The target is a pentapeptide repeat protein from Streptomyces.

Target sequence: MEIVDARLGGVQLHGAVLERVLVRGGKVDYLNLRKARLKDVVFEGCVLSEPDFGGAHLVRVEFRDCVLRRADFSAVRMESVDLRTVAELDIARGVERLAGAVISPSQLMELAPAFAAQIGVRVEA

Starting nanobody binder, numbered sequentially along the chain: QVQLVESGGGLVQAGGSLRLSCAASGRTDFIFKMGWFRQAPGKERDIVAAISWSGRSTYYADSVKGRFTISRDNAKNTVYLQMNSLKPEDTAVYYCNAKAVGDGSSGISVSWGQGTQVTVSS

Backbone model:
Amino acid sequence: MEIVDARLGGVQLHGAVLERVLVRGGKVDYLNLRKARLKDVVFEGCVLSEPDFGGAHLVRVEFRDCVLRRADFSAVRMESVDLRTVAELDIARGVERLAGAVISPSQLMELAPAFAAQIGVRVEA
Amino acid sequence: QVQLVESGGGLVQAGGSLRLSCAASGRTDFIFKMGWFRQAPGKERDIVAAISWSGRSTYYADSVKGRFTISRDNAKNTVYLQMNSLKPEDTAVYYCNAKAVGDGSSGISVSWGQGTQVTVSS
Repeated sequence: MEIVDARLGGVQLHGAVLERVLVRGGKVDYLNLRKARLKDVVFEGCVLSEPDFGGAHLVRVEFRDCVLRRADFSAVRMESVDLRTVAELDIARGVERLAGAVISPSQLMELAPAFAAQIGVRVEA
Repeated sequence: QVQLVESGGGLVQAGGSLRLSCAASGRTDFIFKMGWFRQAPGKERDIVAAISWSGRSTYYADSVKGRFTISRDNAKNTVYLQMNSLKPEDTAVYYCNAKAVGDGSSGISVSWGQGTQVTVSS
């Protein structure tokens, strides 16, 4: 299934099962994928604002040249999720659940405040 | 399509300050990074500073670190460059750029402004 250049707000996919889905282009706000199961899913060239992956299971999911703004990955499980092609990766919650993902050095620097906060380290000038 | 308009350039004495602005219009929801470049006569266009949409990831060229500050107002789709302690070697045309997703075959597109002249006299 392929979705092209959509502008969608508040799409509810709680508990959904998505397999072999391509989402190409568009802006999707407040995407609800809580407890969803995604397998072989590609987002390409998308802006995902405040996507909620809470409790989701992501297997071979890619975000090629995507912008993820204030993503929620709380309680997520990731298997074979390479995030290095994400153009901007902004995680609001669940930075501790990235086991099974690959990130770039630049993404590591961008996520550093979230990692520090997660383990109780205060960073002050 | 993203259109960029720079402003704030001018003539200033060495040691002075200027603030450049770059207003974006069009497909601004898809912008994820904006930056400033400069080009002196006979030279290549060089990066000066860049900022991510969130504002948490910034880059500064070594020659401007500590003197220039990039900032962003997402509600206004505008990026700013505060330039302090200006030197004659900062004289250049300053260009704003923006990187956006979803404005090409599936890749990243880059848009440029017209440029604004900054001249620093001794």

Every structure and binding outcome here is a computed prediction, with no measurement behind it.

## Design 1: F30M

The binder's Phe30, in CDR1, rests against the target's Arg7, Gly26 and Val47. Is a colleague right to expect F30M to bind more poorly than the starting design?

Result: Yes, predicted binding is weaker, so the start remains the working design. No reliable binding arrangement emerges, which leaves the cause unclear.

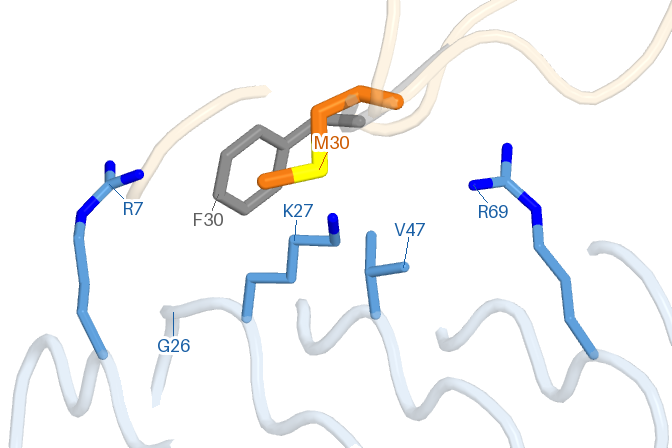
F30M, with the old side chain gray, the new one orange, and target Arg7, Gly26, Lys27, Val47 and Arg69 blue. Dashes in these pictures mark polar contacts in a single prediction; the text goes by what most predictions agree on, which may be fewer bonds.

## Design 2: F30N and G107V

F30N puts a polar amide in place of the same ring, while G107V enlarges a CDR3 glycine that grazes target Asp65. How does the pair compare with the working design?

Result: It is predicted to bind more weakly and is dropped. The binder cannot be placed with confidence, and either swap could be responsible.

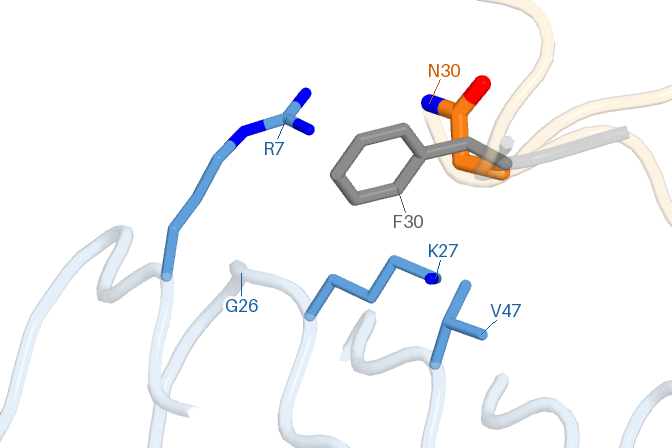
F30N, laid onto the earlier pose, with target Arg7, Gly26, Lys27 and Val47.

## Design 3: W53L and S54Y

In the binder's CDR2, Trp53 leans on target Arg69, and Ser54 brushes target Glu88 and Asp90. How does the binder fare when W53L removes one aromatic side chain and S54Y adds another next door?

Result: It fares worse in the prediction, and the working design stands. With no dependable complex to inspect, the two effects cannot be untangled.

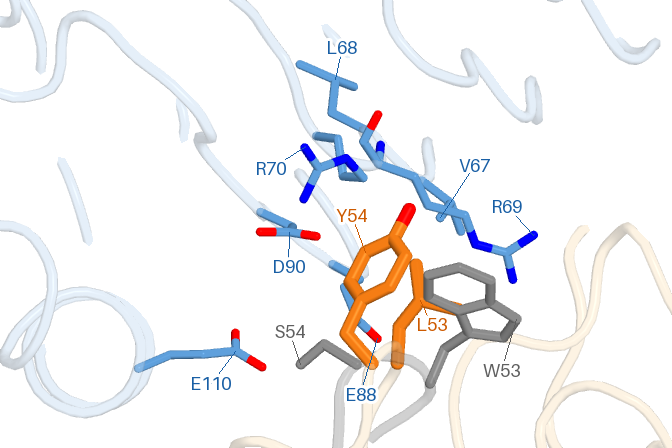
W53L and S54Y, laid onto the earlier pose, with target Val67, Leu68, Arg69, Arg70, Glu88, Asp90 and Glu110.

## Design 4: S105N

Ser105, in the binder's CDR3, only just reaches target Arg24. How does the somewhat larger polar side chain of S105N affect the binder?

Result: It is expected to underperform the working design and is set aside. Its position on the target is uncertain, and serine's faint contact does not explain the loss.

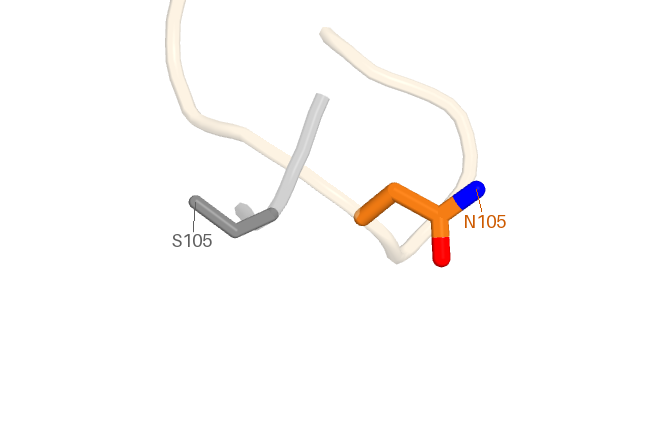
S105N, with no target residue close enough to draw.

## Design 5: F30W

F30W offers target Arg7, Gly26 and Val47 a larger aromatic surface than phenylalanine does. Would the modelled binder hold on more firmly?

Result: No, the predicted hold is less firm, and Phe30 stays. No convincing complex forms in the model, which suggests that being aromatic is not enough here.

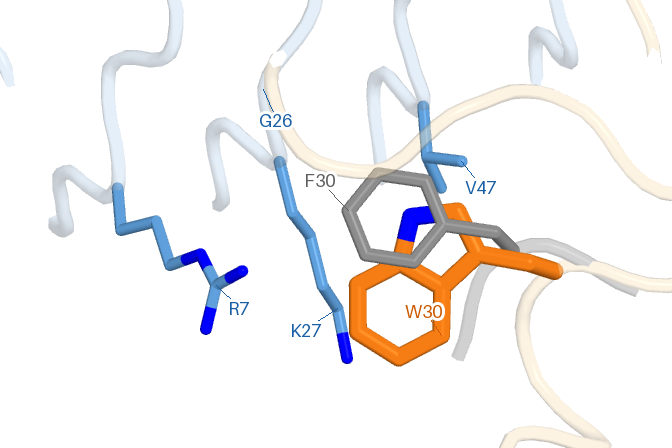
F30W with target Arg7, Gly26, Lys27 and Val47.

## Design 6: W53H

W53H replaces the tryptophan lying against target Arg69 with a smaller, more polar ring. Does this leave the target more firmly bound in the model?

Result: Yes, predicted binding is far firmer, and this becomes the working design. His53 lies against both Arg69 and Glu88 of the target. The binder's Ser54 and the backbone of its Ser57 gain hydrogen bonds to target Glu110, although its Phe32 loses contact with target Val67. A compact polar ring probably suits the charged pair better than tryptophan or leucine, letting CDR2 settle.

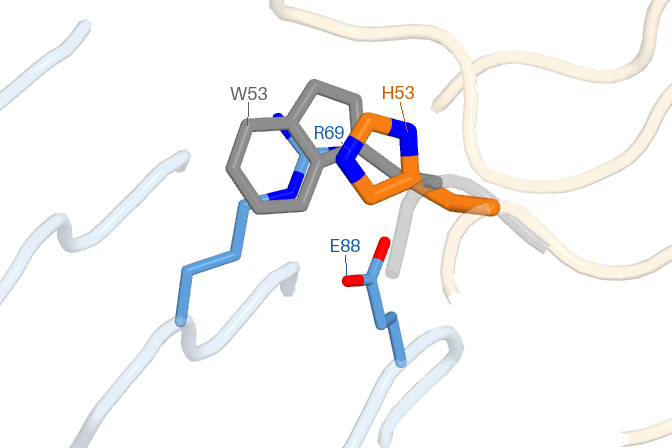
W53H with target Arg69 and Glu88.

## Design 7: F32V

The binder's Phe32, in CDR1, now sits against target Ala87. Is it true that shrinking it with F32V gives poorer predicted binding?

Result: Yes, computed binding is poorer, so Phe32 is kept. Valine still meets Ala87, but the binder's Ser106 loses its contact with target Glu44. The ring's bulk may help position the binder beyond its immediate neighbours.

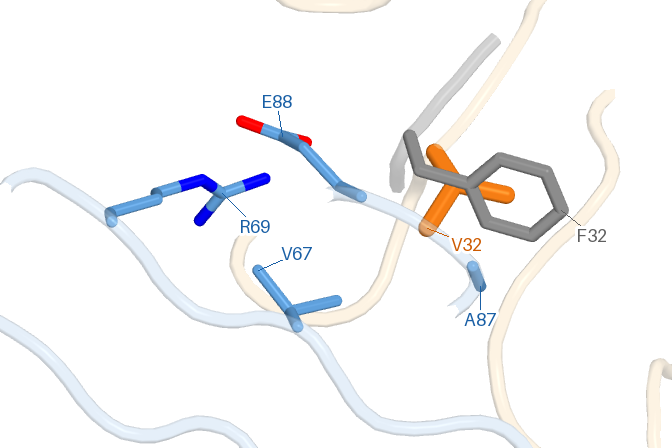
F32V with target Val67, Arg69, Ala87 and Glu88.

## Design 8: F30G and S57G

In the working design, Phe30 covers target Gly26 and Val47, while Ser57 hydrogen-bonds to target Glu110 through both backbone and side chain. How does the binder compare once F30G and S57G remove both side chains?

Result: It is predicted to bind more tightly, and both swaps enter the working design. Gly30 merely skims target Val47, Val67 and Arg69, and Gly57 keeps the backbone bond. The binder's Phe32 regains target Val67, while its Val101 leaves target Asp65. The glycines may let the loops seat more comfortably, though this design cannot apportion the credit.

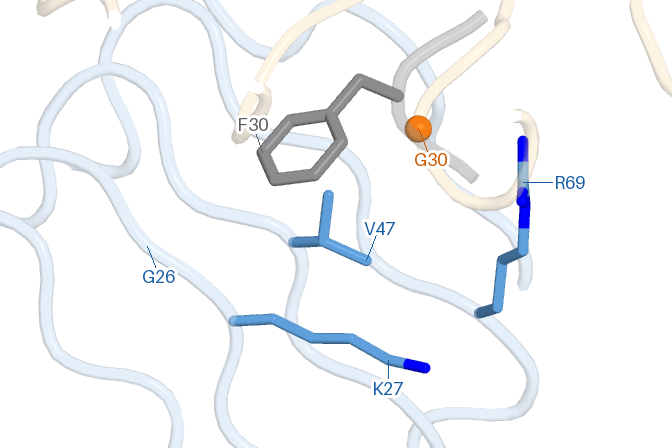
F30G with target Gly26, Lys27, Val47 and Arg69.

## Design 9: V110P

The binder's Val110, in CDR3, makes no lasting contact with the target. How does V110P, which restricts the backbone, fare?

Result: It fares about equally in the prediction and is not adopted. Proline makes no lasting contact either, which probably explains the indifference.

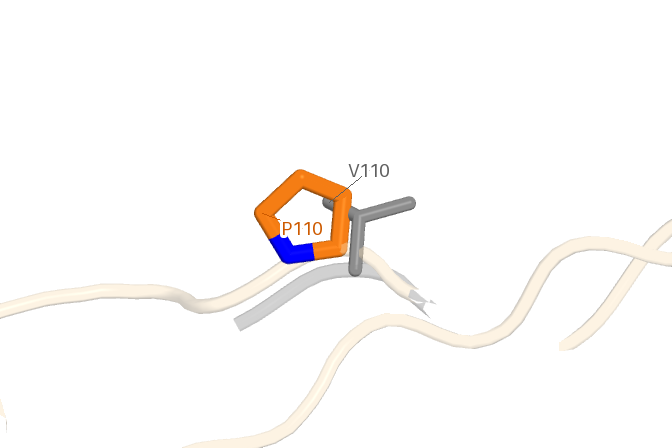
V110P, with no target residue near enough to show.

## Design 10: G102S and S106V

In CDR3, Gly102 forms a backbone-to-backbone hydrogen bond with target Gly45, and Ser106 rests on target Arg24. What is the effect of enlarging both with G102S and S106V?

Result: The pair is predicted to fall far below the working design and is discarded. Ser102 loses the bond, although Val106 touches target Arg24 and Glu44 and the binder's Val101 gains target Val47. The added packing apparently cannot make up for the backbone bond, but neither swap is tested alone.

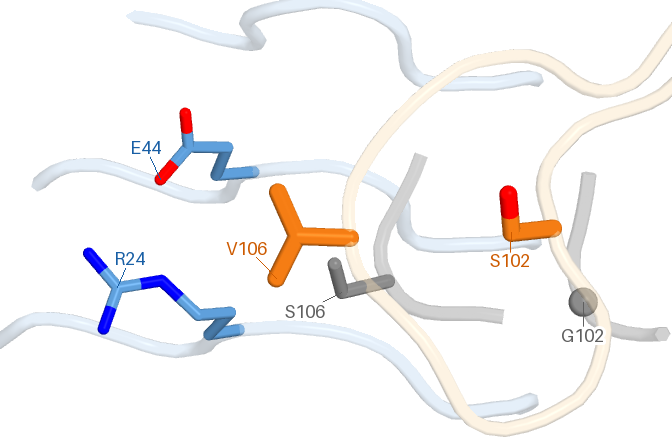
G102S and S106V, with the old binder laid onto the new pose, beside target Arg24 and Glu44.

## Design 11: G57S

The binder's Gly57 bonds to target Glu110 through its backbone. Would restoring serine with G57S give a firmer modelled hold?

Result: No, the predicted hold is less firm, and Gly57 stays. Serine keeps the backbone bond and adds a side-chain bond to Glu110, and the binder's His53 gains one to target Glu88, so the contacts do not explain the loss. Glycine may allow a more favorable loop shape, and probably contributes to the gain in design 8.

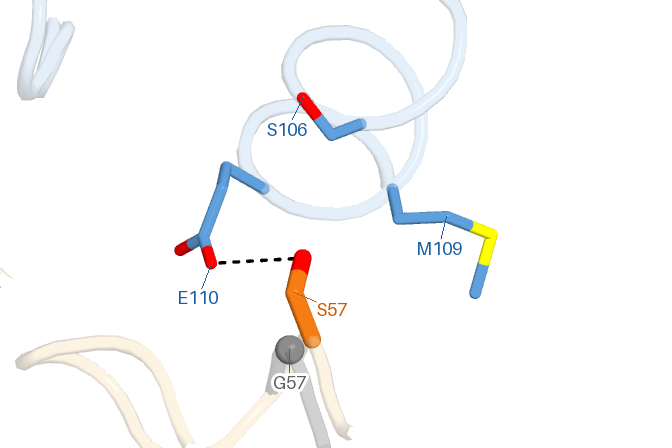
G57S with the target's Ser106, Met109 and Glu110.

## Design 12: F32N and V101P

The binder's Phe32 contacts target Val67 and Ala87, and its Val101 contacts target Gly45 and Val67. Do the polar F32N and the rigid V101P leave the target more firmly bound in the model?

Result: No, predicted binding is far weaker, and neither is kept. No trustworthy placement emerges. Disturbing the nonpolar cover over Val67 from two loops at once is a plausible cause.

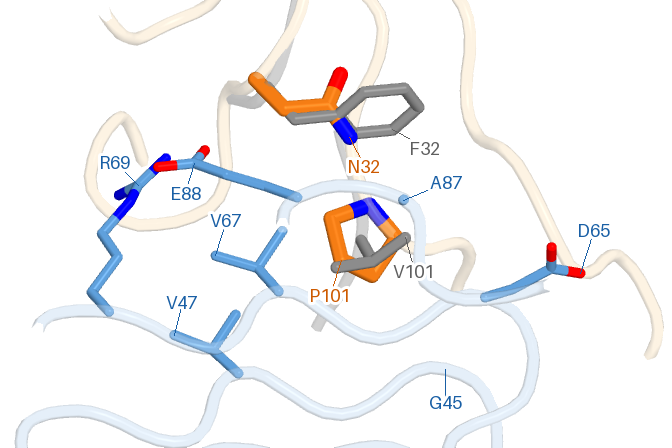
F32N and V101P, laid onto the earlier pose, with target Gly45, Val47, Asp65, Val67, Arg69, Ala87 and Glu88.

## Design 13: H53W and S105Y

The binder's His53 lies against target Arg69 and Glu88, and its Ser105 grazes target Gly25. Is a colleague right to expect poorer binding from the bulkier H53W and S105Y?

Result: Yes, predicted binding is far poorer, and the working design is unchanged. Trp53 touches the same pair, while Tyr105 finds no stable partner. Together with design 6, this suggests that the ring's size and polarity matter more than contact alone, though tyrosine may share the blame.

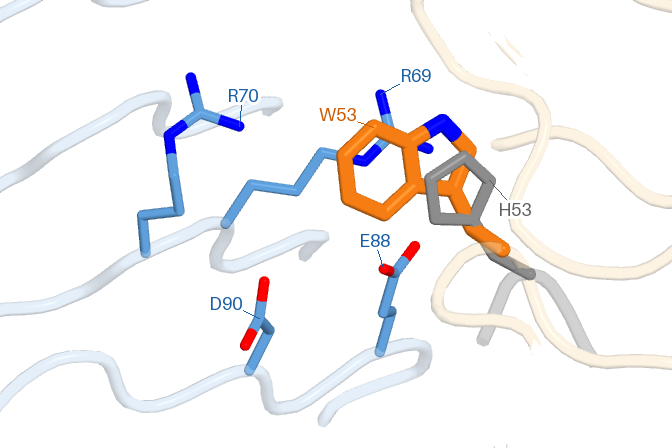
H53W with target Arg69, Arg70, Glu88 and Asp90.

## Design 14: G102E and G104N

The binder's Gly102 pairs with the backbone of target Gly45, and its Gly104 lightly brushes target Asp5. How does a design with G102E and G104N compare?

Result: It is predicted to bind far more weakly and is dropped. Its placement is too uncertain to read contacts from. As in design 10, a side chain at position 102 may disrupt the backbone pairing, although G104N could also contribute.

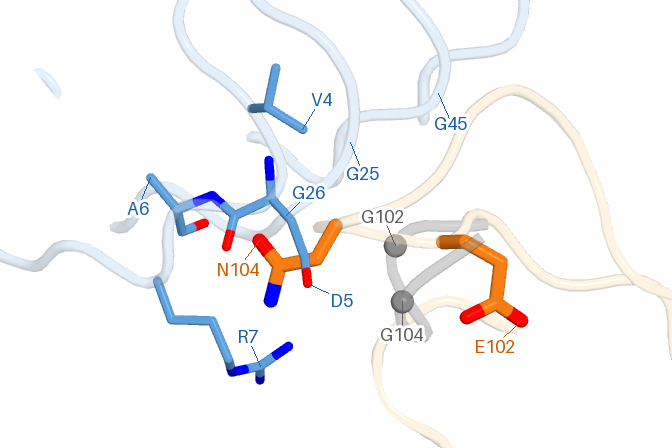
G102E and G104N, laid onto the earlier pose, with target Val4, Asp5, Ala6, Arg7, Gly25, Gly26 and Gly45.

## Design 15: S106G and V110P

The binder's Ser106 rests on target Arg24, while its Val110 has no regular partner on the target. How do S106G and V110P fare together?

Result: They fare better in the prediction, and both are carried forward. Gly106 lightly touches target Arg24, Gly25, Glu44, Gly45 and Asp65, while Pro110 stays out of steady contact. Because V110P alone changes little, S106G is the likelier cause, perhaps by letting CDR3 lie flatter along the target.

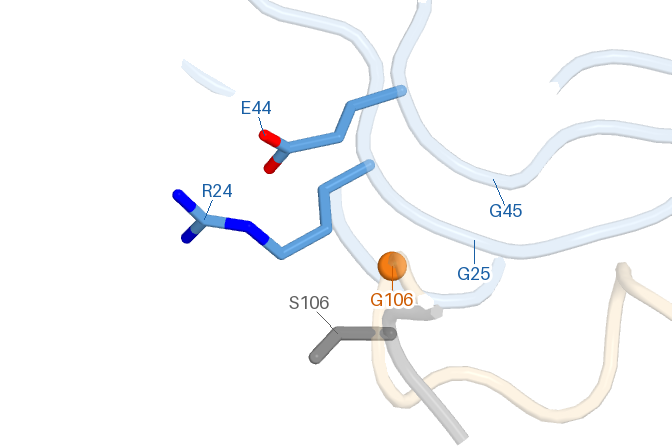
S106G with target Arg24, Gly25, Glu44 and Gly45.

## What this target wants

The best design overall carries F30G, W53H, S57G, S106G and V110P: QVQLVESGGGLVQAGGSLRLSCAASGRTDGIFKMGWFRQAPGKERDIVAAISHSGRGTYYADSVKGRFTISRDNAKNTVYLQMNSLKPEDTAVYYCNAKAVGDGSGGISPSWGQGTQVTVSS

It is predicted to bind far better than the start, with moderate confidence in the modelled interface.

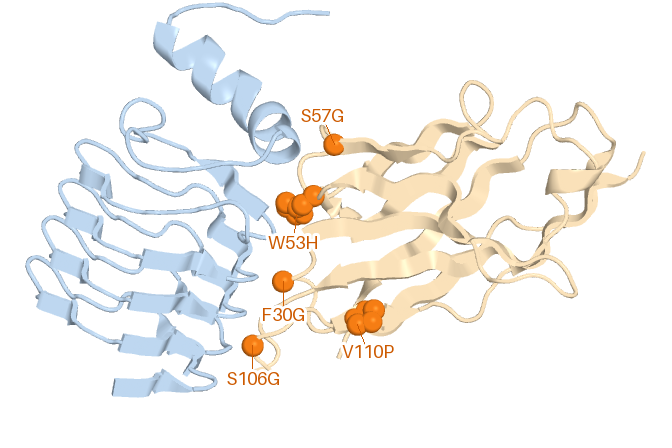
The final complex, with the target pale blue, the binder pale orange and the side chains that differ from the start as orange spheres.

The predictions favor compact loops that bring their backbone to the target. In CDR1, the backbones of Asp29 and Ile31 bond to target Arg69, and Asp29 forms a salt bridge with target Lys27, though neither binder position is varied. The binder's Phe32 and Val101 supply nonpolar cover for target Val67, with the large ring preferred over valine at position 32.

In CDR2, the predictions favor histidine at 53, against target Arg69 and Glu88, and glycine at 57. The binder's Ser52, Ser54, Arg56 and Gly57 all bond to target Glu110, with Arg56 providing a salt bridge. In CDR3, glycine is favored at 106 and probably at 102, where the backbone pairs with target Gly45.

The predictions argue against tryptophan at binder position 53, serine at 57 and added bulk in the glycine- and serine-rich stretch of CDR3, although most CDR3 evidence comes from paired swaps. Position 30 follows no simple size rule: methionine and tryptophan both trail phenylalanine, yet glycine appears in the best design. On this target, extra contacts alone do not ensure better predicted binding.